Mutating an antibody Fv against a nitroreductase

The target is a nitroreductase from Actinoplanes.

Target sequence: MNLVQATTPTVVKLAGRRWSPWAVVHHRGRKTGRDLAVPVVVMATPTEFVINLPWGPTTNWVRNVQAAGACTITWKGADHRATAPRILSEAEARPYYSRLSWTIARRFFPADAWLLLHRTP

Starting heavy (HC) and light (LC) chains, each numbered sequentially: VH: QVQLVQSGAEVKKPGSSVKVSCKASGGLFEYYLWIWVRQAPGQGLEWMGRIFLLLGTINYAQKFQGRVTITADKSTTTAYMELSSLRSEDTAVYYCARGIWARGPGVAEDWGQGTLVTVSS VL: DIQMTQSPSTLSASVGDRVTITCRASQSIDSKLAWYQQKPGKAPKLLIYKSSKLESGVPSRFSGSGSGTEFTLTISSLQPDDFATYYCQQANSFPVTFGQGTKLEIK

In silico complex, binder last:
């Protein structure tokens, strides 16, 4: 159970579109083996995704991604394999944000931890 | 400081509908959850539903499914709640409220002044 | 639906007292709980979210704790302004549900 109660086809379809600020993390349940999806806001470089974690690094989707060592992220209309998950501190995450994006993130998506993932072509 | 200003009190007959408006100040309207909660006289709080424009989702409490419609207009920064097939037990103060996604699906940080809807024959 | 049960239903206390209100969830909600204060004739006011995070502008005498199914709101030194009804709310799953309320009466 998480902030977005259901990962309905409509939510997943809307998140991750080219024009949407939302991405979708596709993950697999550690206990159930079910394929799951969660909408997230990402900061991206050519090689990395950084995701703030408003509910911390112990949420089910984060633990699922860490256990698998990888996930698929739908972002800007395309699927990206993302690997090597690592939890970042605020100081480590801050450089990934512009002044404006940091201000929005602190107001609407406040977090004490971030997830770093490497993008693979 | 944000103000959420609701439309005025209404007296309605059973079987009719009511539409309550909630005008917001303070910008970034689509980044907030817009939440409706009601309180019958002398009773506790009852969550009705919410809309989140940024993600494009609407969730209703099952009790109101089929009778409640929640909408929002970014261009006028106004949220709406319409309740149809009114009964005397729908007499209550109806609150609009707003929250942010990171705090939970229905956590309300700012509240309107409330709108009394009285349903009597 | 997740039931939220508050205790006590009514609490009388004196200025300066340490006051504790309990909220129980019918199933685990992790730390996804909020507390609200409501004074007569006024809209509710958010005090605490995520079980223990204090909302901006809320006096530090308010604190929250708990996870899973058991949660508490504590007022460390009760003030006259704290006369109100207090509600807990689970923010774990739909439908979102509130506790039935605790009326705090100041003697």
């Amino acid at each position: 159970m998480n902030l977005v109660q259901a990962t309905t086809p409509t939510v997943v379809k809307l998140a991750g579109r080219r024009w949407s600020p939302w991405a979708v993390v596709h993950h697999r349940g550690r206990k159930t083996g079910r394929d799951l999806a969660v909408p997230v806001v990402v900061m991206a470089t050519p090689t990395e995704f950084v995701i703030n974690l408003p509910w911390g690094p112990t949420t089910n989707w984060v633990r699922n991604v860490q256990a698998a060592g990888a996930c698929t992220i739908t972002w800007k209309g395309a699927d990206h394999r993302a690997t090597a998950p690592r939890i970042l501190s605020e100081a480590e995450a801050r450089p990934y944000y512009s002044r404006l994006s940091w201000t929005i993130a602190r107001r609407f998506f406040p977090a004490d931890a971030w997830l770093l993932l490497h993008r693979t072509p | 400081q944000v103000q959420l200003v609701q439309s005025g009190a209404e007296v309605k007959k059973p079987g009719s509908s009511v539409k309550v408006s909630c005008k917001a100040s303070g910008g970034l309207f689509e980044y907030y959850l817009w939440i409706w909660v009601r309180q019958a006289p002398g009773q506790g709080l009852e969550w009705m539903g919410r809309i989140f424009l940024l993600l494009g989702t609407i969730n209703y409490a099952q009790k109101f499914q089929g009778r409640v419609t929640i909408t929002a207009d970014k261009s006028t920064t106004t949220a709406y709640m319409e309740l149809s097939s009114l009964r005397s037990e729908d007499t209550a103060v109806y609150y609009c409220a707003r929250g942010i996604w990171a705090r939970g699906p229905g956590v309300a940080e700012d509240w309107g002044q409330g709108t009394l809807v009285t349903v009597s024959s | 639906d997740i039931q939220m049960t508050q205790s006590p239903s009514t609490l009388s206390a004196s200025v300066g007292d340490r006051v504790t209100i309990t909220c129980r969830a019918s199933q685990s909600i992790d730390s996804k709980l909020a507390w609200y204060q409501q004074k007569p004739g006024k809209a509710p006011k958010l005090l605490i979210y995520k079980s223990s995070k204090l909302e901006s502008g809320v006096p530090s005498r308010f604190s929250g704790s708990g996870s899973g199914t058991e949660f508490t709101l504590t007022i460390s030194s009760l003030q006259p302004d704290d006369f109100a009804t207090y509600y807990c709310q689970q923010a774990n799953s739909f439908p979102v549900t509130f506790g039935q309320g605790t009326k705090l009466e100041i003697k």

Every structure and effect on binding here is an estimate from a predictive model, not a measurement.

The starting design is the first reference, and the first mutant is HC Y32D with LC S28F/K50W. HC Y32 hydrogen-bonds to target R107 and packs against it and F108. LC K50 hydrogen-bonds to the backbone of target P54 and rests on W55, while LC S28 has no lasting contact. This mutant's predicted binding falls far below the reference's. The model cannot place it reliably, perhaps because two hydrogen-bonding side chains are replaced at once.

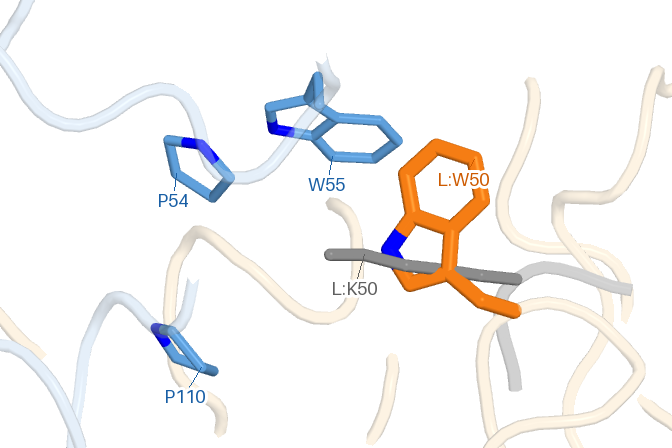
LC K50W near target P54, W55 and P110, with the old side chain gray, the new one orange and the target blue. These views use one predicted model apiece and draw its polar contacts as dashes; only those that persist from model to model count as bonds in the text.

Next comes HC L28K/Y32Q with LC S93T. HC L28 joins Y32 against target F108, and LC S93 grazes target M1. Predicted binding is much weaker, with no trustworthy pose. Lysine and glutamine are probably poor substitutes for the nonpolar surfaces covering F108.

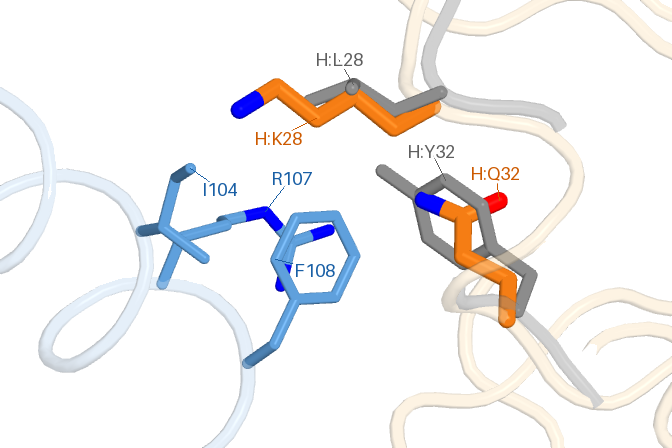
HC L28K/Y32Q laid onto the reference pose beside target I104, R107 and F108.

HC L55I with LC S93M changes a leucine touching target V11, W22 and P39, plus the serine beside M1. Per the model, the pair probably impairs recognition. LC M93 reaches target M1 and N2, but HC I55 misses P39 and HC I100 loses P110. The new contacts at the edge apparently do not repay those losses.

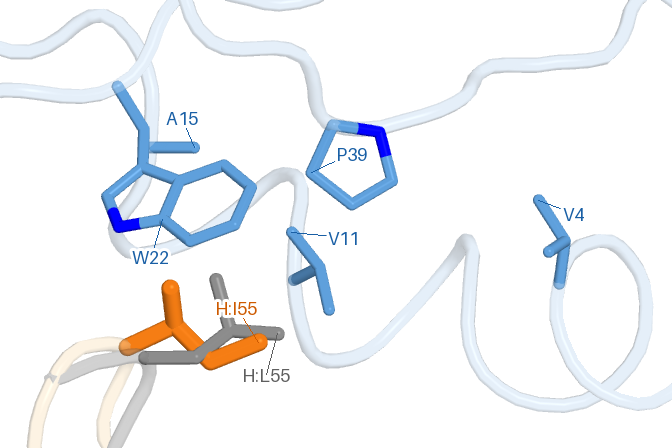
HC L55I among target V11, W22 and P39.

HC Y32R/L54I with LC S93N revisits the tyrosine and serine and alters HC L54, which packs against target W22 and makes a backbone hydrogen bond with it. The computed verdict is a severely impaired binder. Its placement is uncertain, though an arginine at HC 32 might repel target R107.

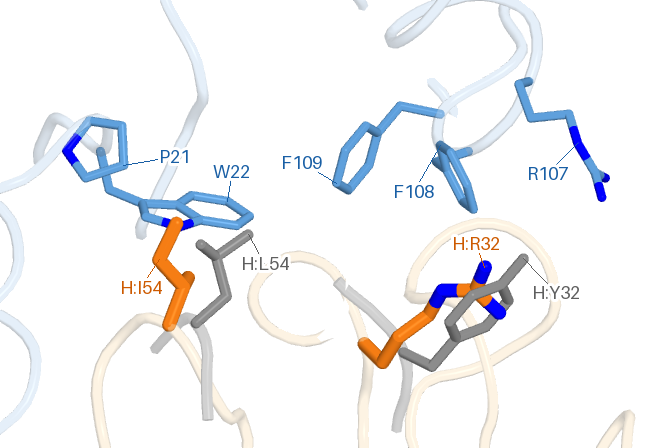
HC Y32R/L54I near target W22, R107 and F108.

HC L28S/L54F/L55N replaces one leucine on target F108 and two on W22. With these mutations, predicted binding goes down. No dependable pose emerges; serine and asparagine offer less nonpolar surface, and phenylalanine may fit poorly.

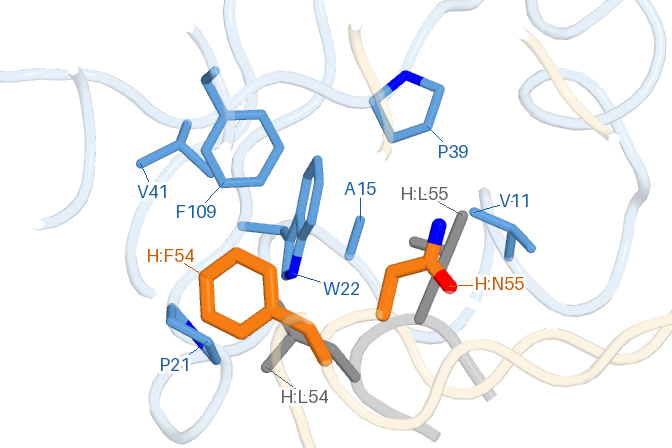
HC L54F/L55N near target V11, P21, W22 and P39.

HC L28H/L54V with LC S93N again alters contacts with target F108, W22 and M1. The expected effect on affinity is detrimental. The pose is unresolved, but valine, being shorter than leucine and branched next to the backbone, may sit less well against W22.

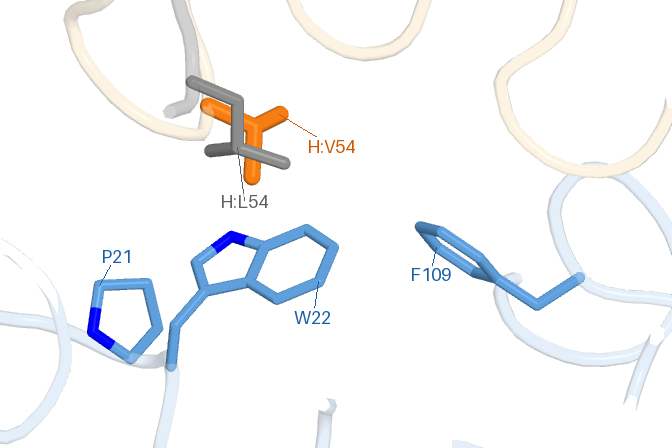
HC L54V beside target P21, W22 and F109.

HC L28F/W101L changes the leucine on target F108 and a tryptophan touching W22 and F109. Modelled binding roughly parallels the reference, which is retained. HC F28 covers target I104 as well as F108, while HC L101 touches L3 and A6 instead of the aromatic pair. The pose shifts, and HC Y32, F52 and I100 lose packing against target R107, W22 and P110, respectively. Gains and losses may simply cancel.

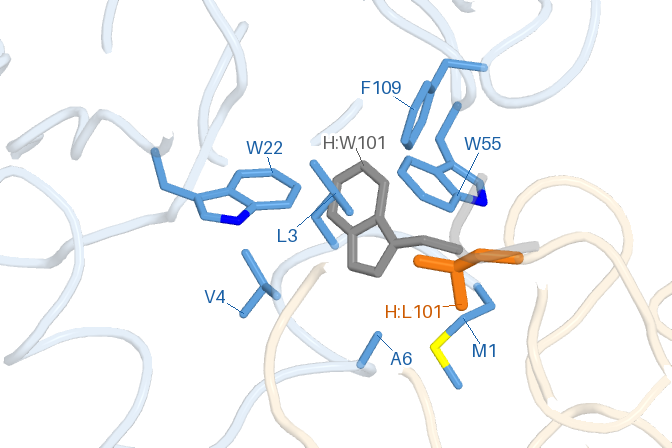
HC W101L with target L3, A6, W22 and F109.

HC L33I/W34Y alters two residues with no persistent target contact. Predicted binding is stronger, and this mutant becomes the reference. Neither new side chain holds the target either, but HC Y31 gains target F109, HC L54 gains P21, and HC R98 no longer lies near the like-charged target R107. The effect seems indirect, perhaps through how the neighboring loops settle.

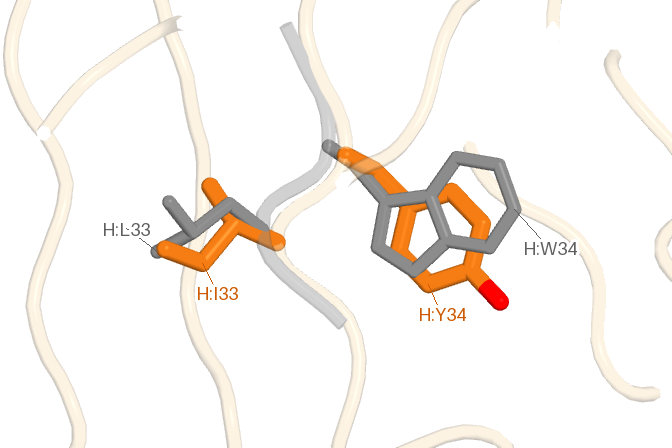
HC L33I/W34Y, with no target residue close enough to draw.

In the new reference, HC Y31 lies against target F108 and F109, and HC L55 against W22 and P39. Per the model, HC Y31K/L55I probably damages recognition badly. No reliable pose remains. L55I featured in a milder loss earlier, so suspicion falls on removing the tyrosine ring, although the backgrounds differ.

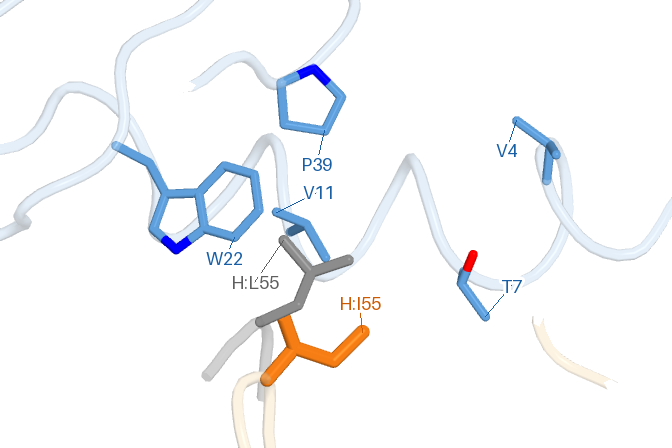
HC L55I near target V11, W22 and P39.

HC Y31I/L55F with LC A91Q changes the same two positions and an alanine that brushes target N2. The prediction is a greatly impaired binder. The model cannot settle on a pose; isoleucine may lack the flat face that suits two phenylalanines, or HC F55 may be too bulky.

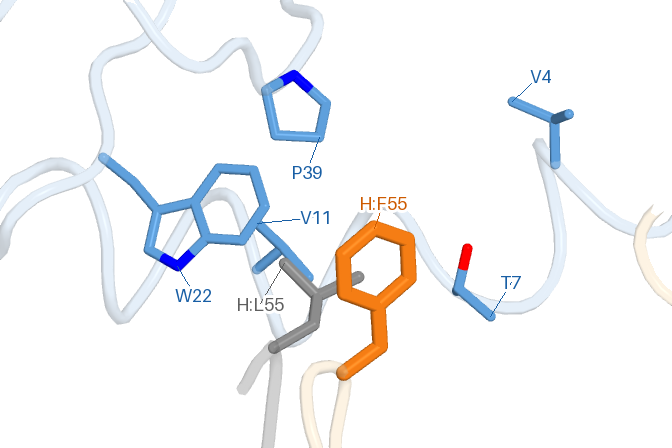
HC L55F near target V11, W22 and P39.

HC Y32F/I100Y with LC K32R alters the tyrosine bonded to target R107, an isoleucine on F108 and P110, and a lysine on W55. Predicted binding drops sharply, leaving the pose in doubt. Phenylalanine lacks tyrosine's hydrogen-bonding hydroxyl, but the two enlarged side chains could equally be responsible.

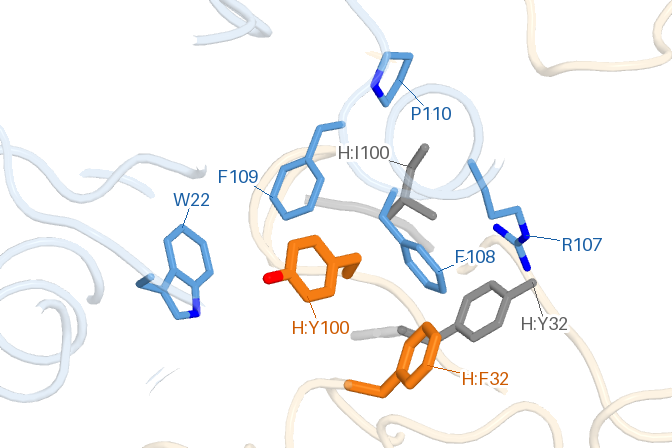
HC Y32F/I100Y beside target R107, F108 and P110.

HC F52L with LC F94H replaces two phenylalanines, the first against target W22 and the second without a regular partner. The expected effect on affinity is unfavorable. HC L52 loses hold of W22, and LC H94 only skims target L3 and A6. The backbone hydrogen bonds from HC L54 and A102 to target W22 and W55 disappear, HC W101 loses F109, and HC R103 approaches the like-charged target R107. The HC F52 ring may therefore brace the surrounding interface.

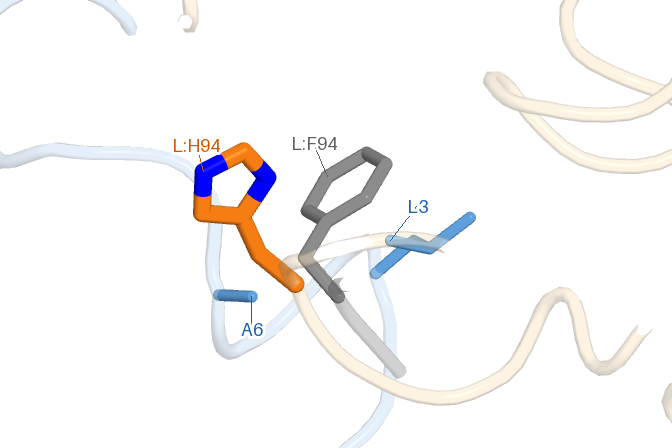
LC F94H near target L3 and A6.

HC L54T/I100V/G104N changes the leucine on target P21 and W22, the isoleucine on F108 and P110, and a glycine just reaching W55. This mutant is predicted to underperform the reference by a wide margin. Its pose is unreliable, but shortening two nonpolar side chains could loosen both patches.

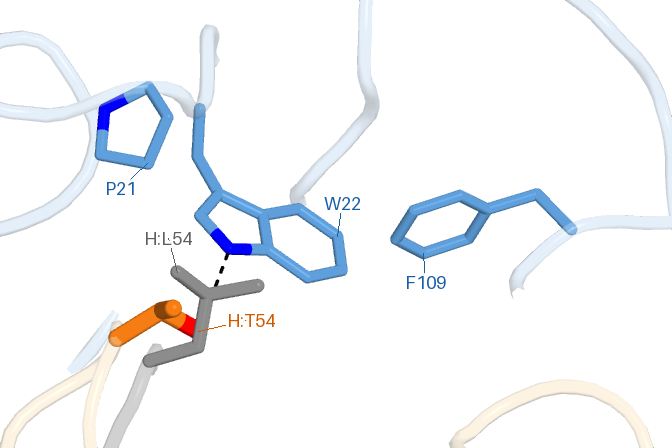
HC L54T beside target P21, W22 and F109.

HC L55Q with LC K32A/F94L alters the leucine on target W22 and P39, the lysine on W55, and the unengaged phenylalanine. Computed binding is stronger, so all three carry forward into a new reference. HC Q55 packs against target V11 and W22, LC A32 keeps W55, LC L94 grazes A6, and LC N92 picks up N2. Glutamine's longer, flexible chain may fit where isoleucine, asparagine and phenylalanine did not, and the lysine's charge seems dispensable, but no mutation is isolated.

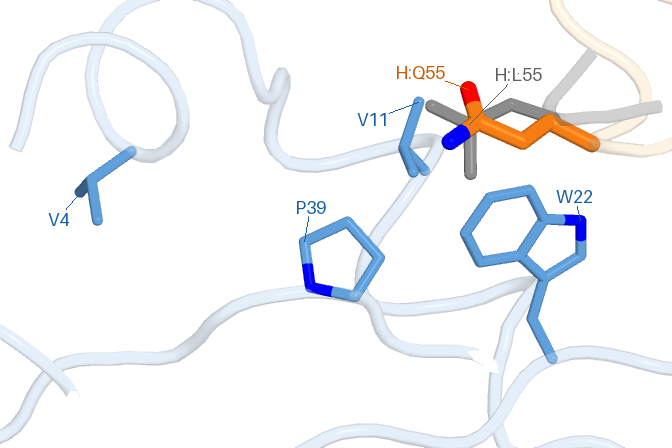
HC L55Q among target V11, W22 and P39.

Next is HC G56R with LC K53R/N92L. HC G56 makes slight contact with target L14, LC K53 has no consistent partner, and LC N92 rests on target N2. Per the model, these probably enhance recognition, and the mutant becomes the reference. HC R56 packs against L14, LC R53 forms a salt bridge with target D112, and LC L92 meets L3. Together these plausibly outweigh HC R56 lying near the positive target R17 and HC W101 losing a contact with P39.

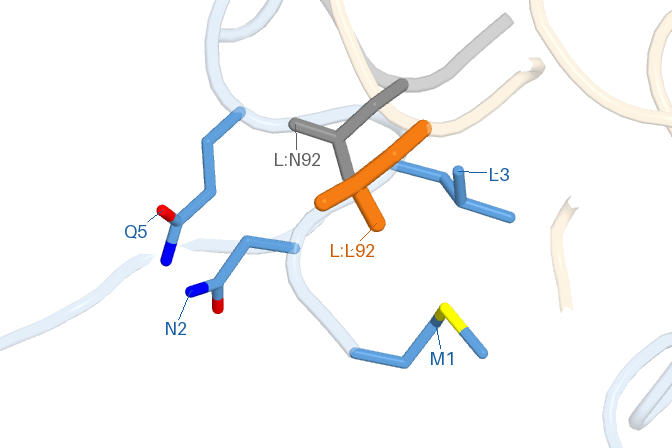
LC N92L near target M1, N2 and L3.

HC Y31I/R56V with LC R53K changes the tyrosine now covering target I104, F108 and F109, and the arginines on L14 and D112. The computed verdict is a far poorer binder, with no credible pose. Losing the tyrosine ring again is a likely cause, though both arginine contacts are also at risk.

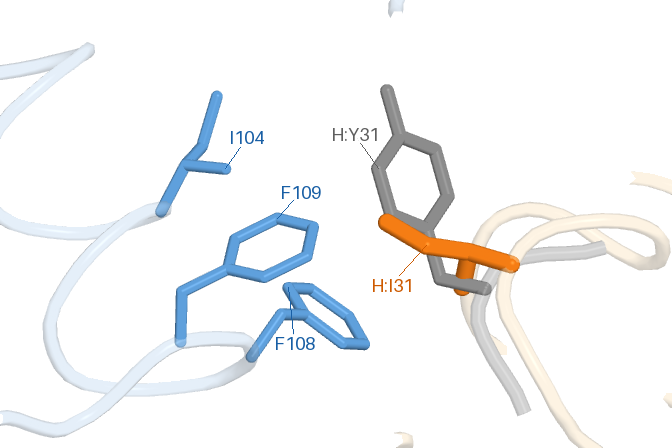
HC Y31I against target I104, F108 and F109.

The best design overall carries HC L33I/W34Y/L55Q/G56R and LC K32A/K53R/N92L/F94L. It has a confidently modelled interface and is predicted to bind far better than the start.

Final sequences: VH: QVQLVQSGAEVKKPGSSVKVSCKASGGLFEYYIYIWVRQAPGQGLEWMGRIFLLQRTINYAQKFQGRVTITADKSTTTAYMELSSLRSEDTAVYYCARGIWARGPGVAEDWGQGTLVTVSS VL: DIQMTQSPSTLSASVGDRVTITCRASQSIDSALAWYQQKPGKAPKLLIYKSSRLESGVPSRFSGSGSGTEFTLTISSLQPDDFATYYCQQALSLPVTFGQGTKLEIK

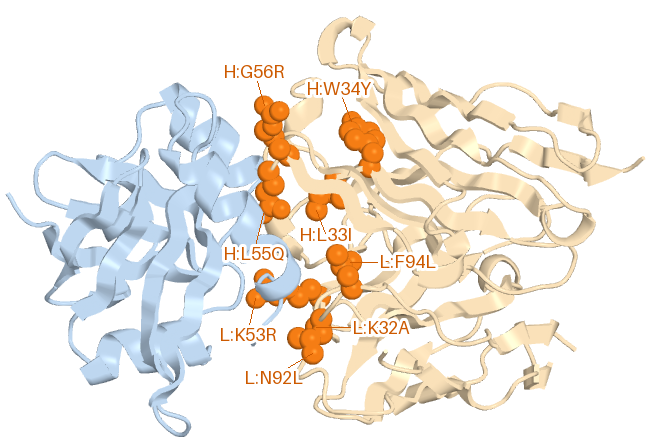
The final complex, with the target pale blue, the binder pale orange and side chains that differ from the start as orange spheres.

The predictions favor aromatic and nonpolar cover for two target patches. Around target R107, F108, F109 and P110, they favor tyrosines at HC 31 and 32, the latter hydrogen-bonding to R107, with isoleucine at HC 100 and leucine or possibly phenylalanine at HC 28. Around target W22, they favor HC F52, L54 and Q55, alongside W101, whose replacement comes with a shifted pose. Target P54 and W55 are held by packing and hydrogen bonds from HC A102 and LC K50.

The predicted gains come with HC I33 and Y34 behind the interface, a small residue at LC 32, and added reach at the edges: LC R53 to target D112, LC L92 to L3, and HC R56 to L14. The predictions discourage replacing HC Y31, Y32 or L54, shrinking HC F52, and putting positive charge near target R107. Since mutations always come in groups, these preferences are inferences, best supported where several mutants agree.